Q: The target is a bacterial 6-carboxy-5,6,7,8-tetrahydropterin synthase: MYRVTREMKFCYGHRLINYEGKCRHLHGHNGRVLVTLESPTLDHRGMLIDFADIKAVLQQWIDDTLDHNMLLCKDDPLVPILRERGERHYVMETNPTAENIARLIFERGREAGLPIVEVTLWETDTCHASFQGPLTITAVDVQANANGRVVAYG

The starting design is an 87-residue minibinder: QKQLYLIKIRTSEPIINEDGEIVLSRSKITLGGKKVILELLRIDDKSKFAKLRLKYEDGSEEVFKSFMNPPWYKGKKVIYLIRLAIN

Backbone model:
């Protein structure tokens, strides 16, 4: 198995509900995300995937959805308040812990077809959480276009 | 959990399918024990996404956009390497 890791960055605000510690108050982090992919094969360039393409797929989605945004659980009473005031926020199904944010990024990457095996989110310089899942990849090699009419393009 | 397939498609020229549509490739394959027709509809070189269609034996269809590696040539064939996540 070949393995590659790409680092990406974004900043976010959040708070936790049903929690008695300091994270119950709105605060922010400069998050550092490590995304790890695996594959049994490389392409004709000797690459699993170009590191730039991992960035283009995931960083763009992060920039559009999570970056410079306030991440809140759907049950957080601030959600209806921010909605009423037209303030930008992102609603998560769960408390926006580093664990759940790592899982969210993992699931988005898998949905896009990336062979992600692990996402690690560094919430501070010393604290990180990871979400990982098994990857079963079935390889299919196909000789295509049997029984079709060929289109003669210029 | 979605099943991930790494699909290598070897094809020569676009074809016209049974519905009169131009597709980059068409193949009959088995995925997860089911016979399907896989069609490569188009690619976007800038985004690196491929648009694909699966036609199932019951007549239903699904369309996907998935990341793909850059295609290359081997002789008269173009080779696509595409990842597909399906239920």
């Amino acid at each position: 198995m070949y393995r590659v890791t790409r680092e990406m960055k974004f900043c976010y605000g959040h708070r936790l509900i049903n929690y008695e510690g300091k994270c119950r108050h709105l605060h922010g982090h400069n998050g550092r995300v490590l995304v790890t992919l695996e594959s049994p094969t490389l392409d004709h360039r000797g690459m699993l995937i170009d590191f730039a393409d991992i960035k283009a797929v995931l960083q763009q989605w992060i920039d559009d959805t999570l970056d410079h945004n306030m991440l809140l659980c759907k049950d957080d009473p601030l959600v209806p308040i921010l909605r009423e005031r037209g303030e930008r926020h992102y609603v998560m199904e769960t408390n926006p812990t580093a664990e759940n944010i790592a899982r969210l990024i993992f699931e988005r990457g898998r949905e896009a077809g990336l062979p992600i095996v692990e996402v690690t989110l560094w919430e501070t310089d010393t604290c990180h959480a990871s979400f990982q899942g098994p990857l079963t990849i079935t390889a299919v090699d196909v000789q295509a276009n049997a029984n079709g009419r060929v289109v003669a393009y210029g | 959990q979605k099943q991930l397939y790494l699909i290598k498609i070897r094809t020569s020229e676009p074809i016209i399918n049974e519905d009169g549509e131009i597709v980059l490739s068409r193949s009959k394959i088995t995925l997860g024990g089911k016979k399907v027709i896989l069609e490569l509809l188009r690619i976007d070189d800038k985004s690196k996404f491929a648009k694909l269609r699966l036609k199932y034996e019951d007549g239903s269809e699904e369309v996907f956009k998935s990341f793909m590696n850059p295609p290359w040539y081997k002789g008269k064939k173009v080779i696509y390497l595409i990842r597909l996540a399906i239920n």

How do they fit together?

A: All structures and outcomes here are computed predictions, not experimental measurements. The binder's first strand pairs with target residues Thr138 to Ala144 through backbone hydrogen bonds. Binder Phe67 rests against target Ile49, Asp53 and Leu114. Each mutant is compared with the best design so far, the template.

Q: The first mutant swaps arginine 10 to tyrosine and lysine 48 to glutamate. Arg10 pairs with the target strand and forms a salt bridge to its Asp141, while Lys48 grazes target Asp53. Would the grip change?

A: It is predicted to loosen, so the template stays. No reliable pose emerges to explain why, though glutamate might be repelled by target Asp53.

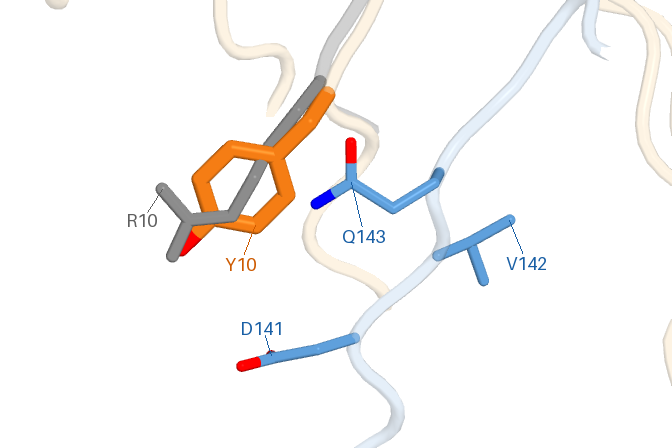
Arginine 10 to tyrosine, with the old side chain gray, the new one orange, and target Asp141, Val142 and Gln143 blue. Only one of the repeated predictions is pictured each time, with dashes for its possible hydrogen bonds; only those that persist from model to model count as bonds in the text.

Q: Take lysine 8 to threonine and leucine 81 to glutamate. Lys8 lies against target Asp141, and Leu81 against target Asp43. Is affinity likely to rise or fall?

A: It is expected to rise, and this mutant becomes the template. Thr8 keeps the backbone bonds to target Val140 and Val142, while Glu81 puts a like charge near target Asp43. Threonine's preference for strands may help, but the contacts don't explain the gain.

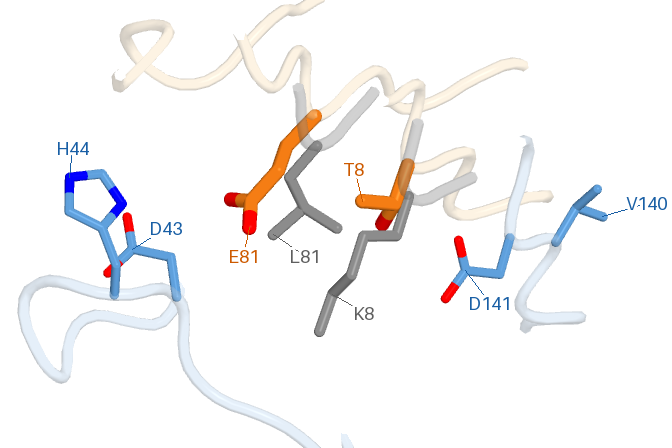
Lysine 8 to threonine and leucine 81 to glutamate, with target Asp43, His44, Val140 and Asp141.

Q: Should I prioritize arginine 10 to leucine with isoleucine 15 to glutamate? Arg10 bridges to target Asp141, and Ile15 touches target Arg149.

A: No, predicted binding falls. Leu10 keeps the strand pairing and meets target Gln143 but has no salt bridge, and Glu15 only skims target Asn145 and Ala146. Either swap could be responsible.

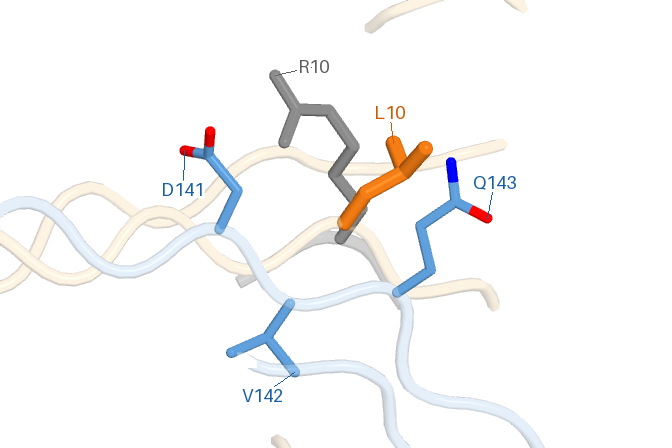
Arginine 10 to leucine, with target Asp141, Val142 and Gln143.

Q: Is threonine 8 to phenylalanine with arginine 83 to asparagine a gain, a loss or neutral? Thr8 pairs with the target strand, and Arg83 covers target Gly113 and Pro115.

A: A predicted loss. Phe8 adds contact with target Asp141, while Asn83 hydrogen-bonds to the backbone of target Gly113 but leaves Pro115. Asparagine may be too short and polar for that patch.

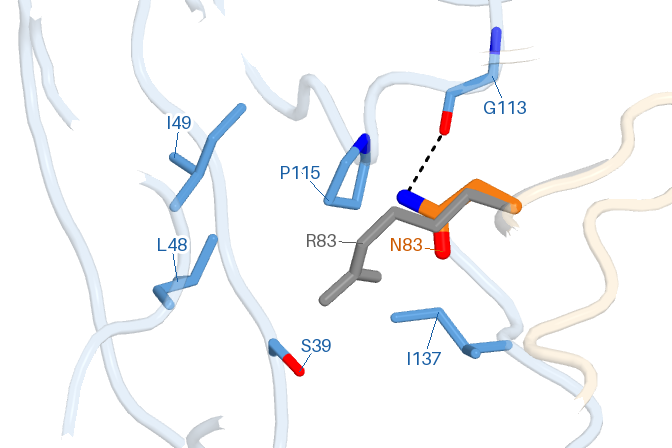
Arginine 83 to asparagine, with target Ile49, Gly113 and Pro115.

Q: Would arginine 10 to lysine with phenylalanine 67 to lysine alter the grip? Arg10 has its salt bridge, and Phe67 sits among target Ile49, Asp53, Val57 and Leu114.

A: The modelled grip loosens sharply, with no dependable pose. Placing a charge in that mostly hydrophobic patch is a plausible cause, though the swaps aren't separated.

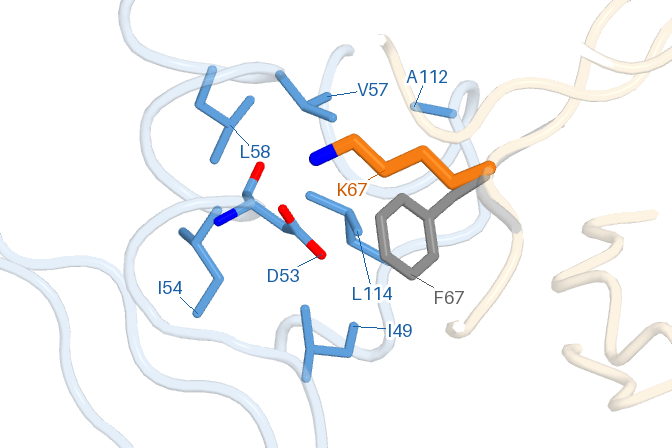
Phenylalanine 67 to lysine, laid onto the template's pose, with target Ile49, Asp53, Val57 and Leu114.

Q: Assess glutamine 1 to asparagine with serine 27 to arginine. Gln1 brushes target Pro134, and Ser27 brushes target Val142.

A: A large loss of affinity is predicted, and the binder's placement is uncertain. Arginine might crowd the target strand where a small serine fits.

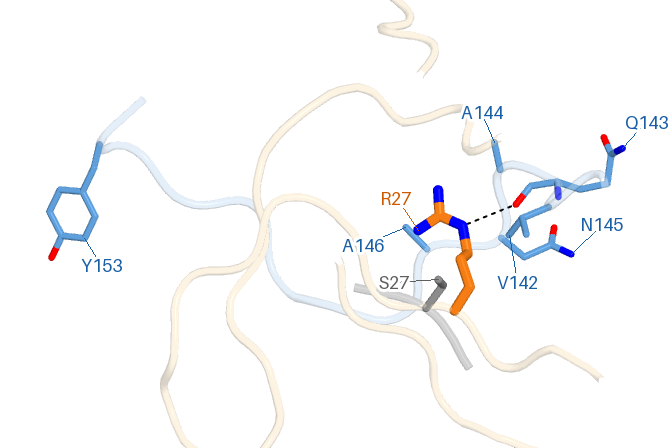
Serine 27 to arginine, with target Val142, Gln143, Ala144 and Asn145.

Q: Does glutamine 3 to threonine with arginine 83 to glutamate deserve priority? Gln3 has no lasting contact, while Arg83 lies over target Gly113 and Pro115.

A: No, computed binding falls steeply. Thr3 reaches target Thr136 and the strand pairing extends, but Glu83 retains only target Pro115, and binder Phe49 leaves target Val57. A carboxylate probably suits the largely nonpolar surface poorly.

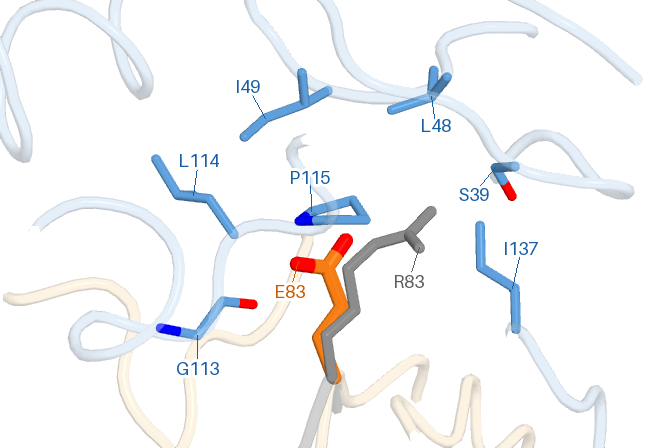
Arginine 83 to glutamate, with target Ile49, Gly113, Leu114 and Pro115.

Q: How would you label lysine 48 to asparagine with phenylalanine 67 to tyrosine? In this template Lys48 forms a salt bridge with target Asp53, beside Phe67's hydrophobic patch.

A: As a predicted loss. Both new residues hydrogen-bond to target Asp53, but the salt bridge goes, and Tyr67 lacks the contacts with target Val57 and Leu114. The polar bonds apparently don't repay those losses.

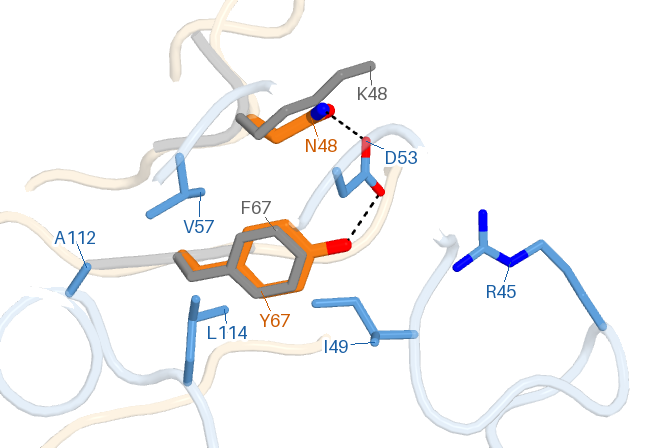
Phenylalanine 67 to tyrosine and lysine 48 to asparagine, with target Ile49, Asp53, Val57 and Leu114.

Q: What happens to the grip with lysine 2 to arginine and arginine 10 to asparagine? Lys2 grazes target Glu111, and Arg10 bridges to target Asp141.

A: It is predicted to stay about the same, so the template stands. Arg2 skims target Arg110 and Glu111. Asn10 loses the bridge but keeps the pairing, adds a hydrogen bond to target Val142's backbone and touches Gln143. That suggests the bridge is replaceable.

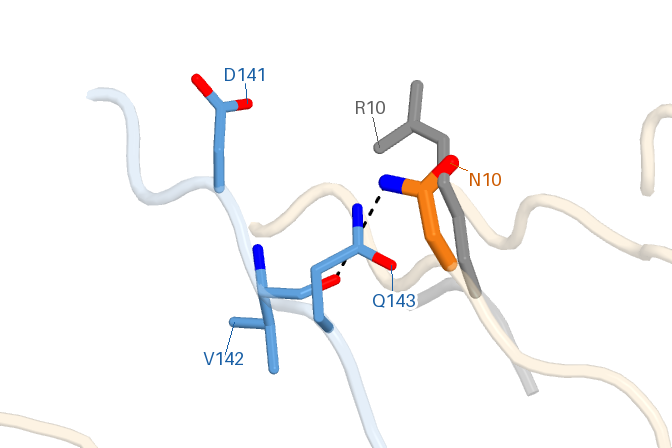
Arginine 10 to asparagine, with target Asp141, Val142 and Gln143.

Q: Is glutamine 3 to phenylalanine with serine 66 to alanine likely to gain or lose affinity? Gln3 has no regular partner, and Ser66 just reaches target Ala112.

A: It is expected to lose affinity. Phe3 meets target Thr136 and the pairing lengthens, but Ala66 makes no steady contact, and packing against target Asp53, Val57 and Leu114 diminishes. Extending the pairing may pull the binder off that patch.

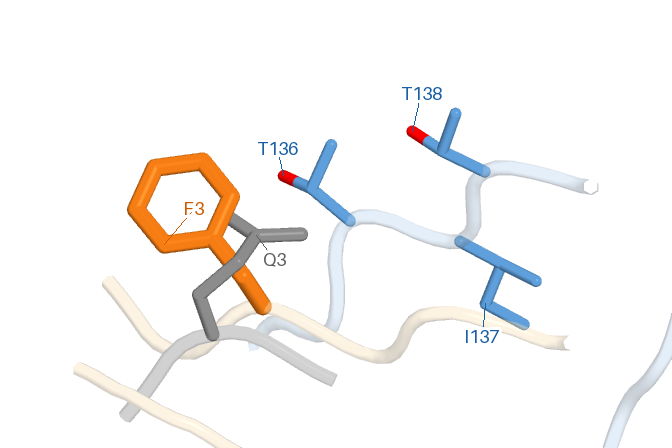
Glutamine 3 to phenylalanine, with target Thr136, Ile137 and Thr138.

Q: Should I prioritize tryptophan 72 to tyrosine with arginine 83 to tyrosine? Trp72 leans on target His44, and Arg83 on target Gly113 and Pro115.

A: Yes, predicted binding rises, and both swaps enter the template. Tyr72 keeps target His44, while Tyr83 holds target Gly113 and Pro115 and adds Ile49. A ring plausibly covers this nonpolar surface better, though either swap may contribute.

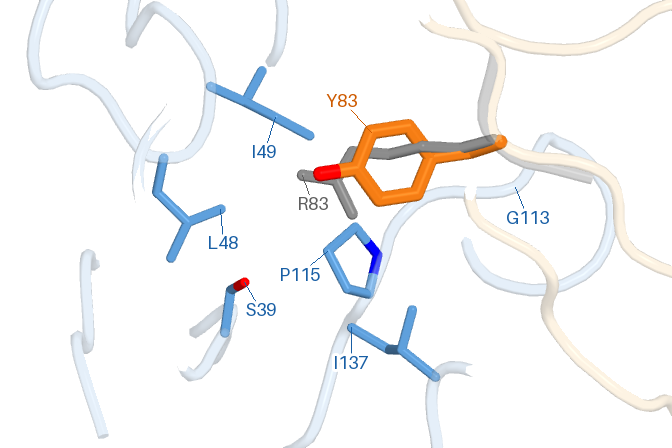
Arginine 83 to tyrosine, with target Ile49, Gly113 and Pro115.

Q: Gain, loss or neutral for isoleucine 16 to lysine with tyrosine 72 to lysine? Ile16 touches target Val151, and Tyr72 touches target His44.

A: A computed loss. Both lysines keep those partners, so the contacts offer no clear explanation. Flexible, charged chains may simply pack less well there.

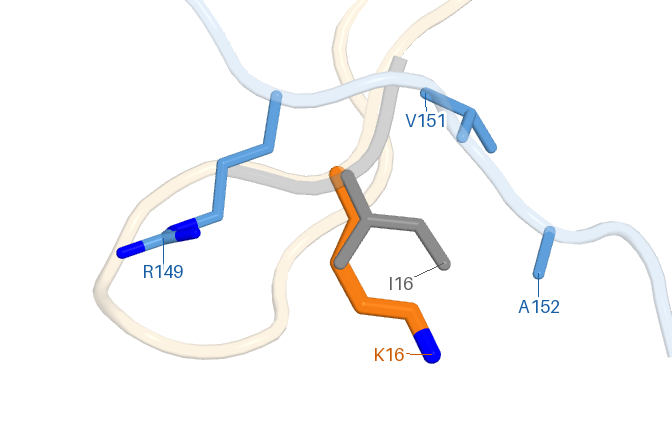
Isoleucine 16 to lysine, with target Arg149, Val151 and Ala152.

Q: Would lysine 2 to isoleucine with serine 47 to valine change the grip? Both sit in loops, Lys2 grazing target Glu111 and Ser47 grazing target Val57.

A: The predicted grip is far looser. Without a trustworthy pose the cause is unclear, though branched hydrophobic residues may suit these loops poorly.

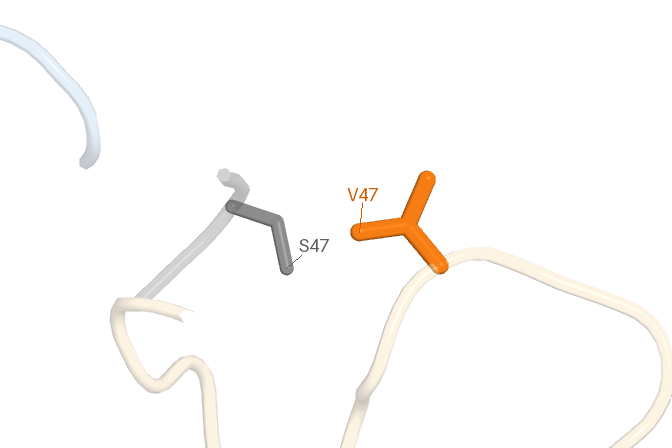
Serine 47 to valine, laid onto the template's pose, with no target residue near enough to draw.

Q: Assess arginine 10 to proline with serine 25 to threonine. Besides its salt bridge, Arg10 makes backbone bonds to target Val142 and Ala144, while Ser25 skims target Ala144 and Asn145.

A: Affinity is expected to fall. Pro10 merely rests on target Val142, Thr25 has no steady contact, and binder Arg26 loses its backbone pairing with target Asn145. Proline lacks an amide hydrogen, so it probably interrupts the sheet.

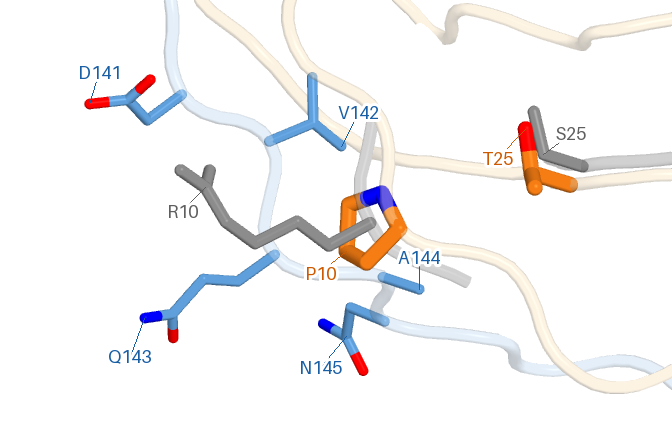
Arginine 10 to proline and serine 25 to threonine, with target Asp141 through Asn145.

Q: Does isoleucine 7 to threonine with isoleucine 9 to leucine deserve priority? Ile7 lightly touches target Val140 and Val142, and Ile9 target Val142 and Ala144.

A: No, modelled binding drops sharply. Thr7 meets target Val140 and Leu9 grazes target Val142, but backbone bonds to target Thr138 and Asn145 disappear. The isoleucines, hydrophobic and strand-favoring, may keep the pairing aligned.

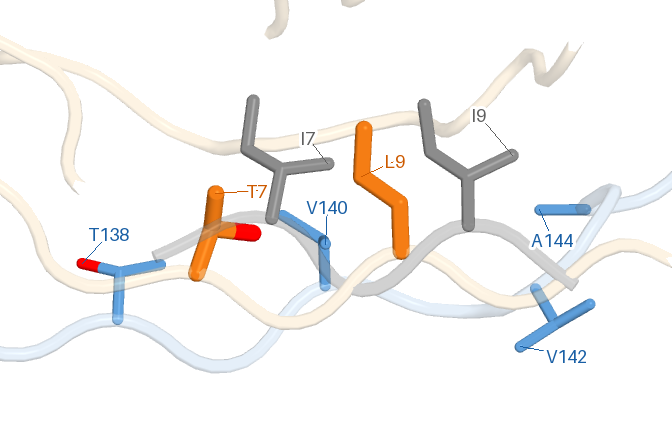
Isoleucine 7 to threonine and isoleucine 9 to leucine, with target Thr138, Val140, Val142 and Ala144.

Q: How would you label isoleucine 22 to glutamate with alanine 85 to tyrosine? Ile22 has no stable contact in this template, and Ala85 just reaches target Arg110, Glu111 and Gly113.

A: As a predicted gain, making this the template. Tyr85 lies against target Arg110 and Glu111, while Glu22 stays free of the target. Binder Ile7 settles onto target Val140, and binder Arg10 loses its salt bridge. The ring probably fills space that alanine leaves open, though Glu22 could help indirectly.

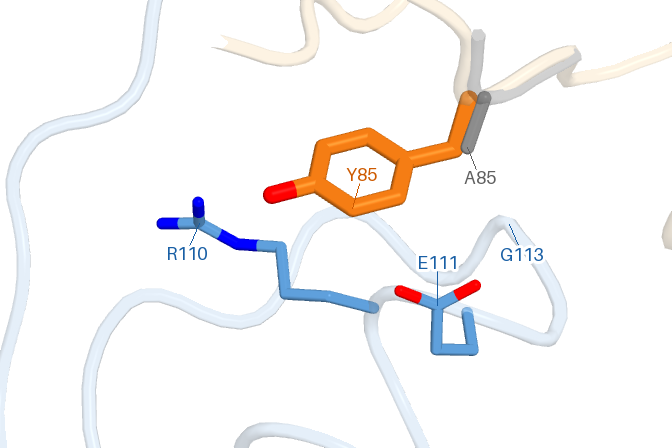
Alanine 85 to tyrosine, with target Arg110, Glu111 and Gly113.

Q: Which design is best overall?

A: That latest template, predicted to bind far better than the start: QKQLYLITIRTSEPIINEDGEEVLSRSKITLGGKKVILELLRIDDKSKFAKLRLKYEDGSEEVFKSFMNPPYYKGKKVIYEIYLYIN

It carries Thr8, Glu22, Tyr72, Glu81, Tyr83 and Tyr85, and its interface is modelled with confidence.

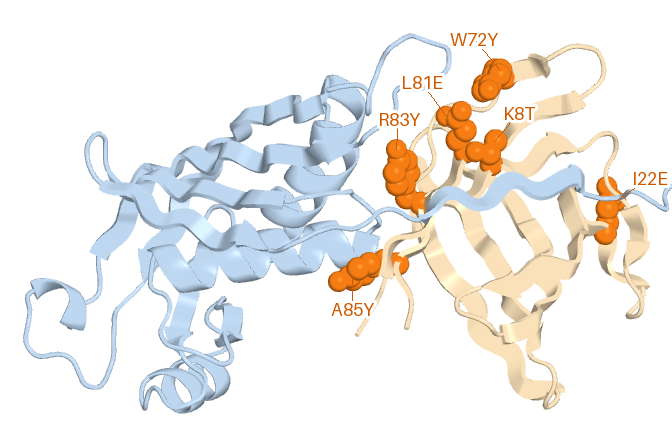
The final complex, with the target pale blue, the binder pale orange, and side chains that differ from the start as orange spheres.

Q: What does this target want from a binder?

A: The predictions favor an unbroken strand at binder positions 4 to 10, paired with target Thr138 to Ala144, with beta-branched residues such as Ile7, Thr8 and Ile9. At position 10, backbone bonding seems to matter more than charge.

They also favor aromatic rings: Phe67 against target Ile49, Val57 and Leu114, Tyr83 over target Ile49, Gly113 and Pro115, Tyr85 along target Arg110 and Glu111, and Tyr72 beside target His44. Binder Lys48 supplies a positive charge for target Asp53.

Because the swaps come in pairs, each preference is an inference. Within that limit, the predictions disfavor binders with proline at 10, arginine at 27, lysine or tyrosine at 67, or short polar or acidic residues at 83, along with extra strand pairing that comes at the expense of hydrophobic packing.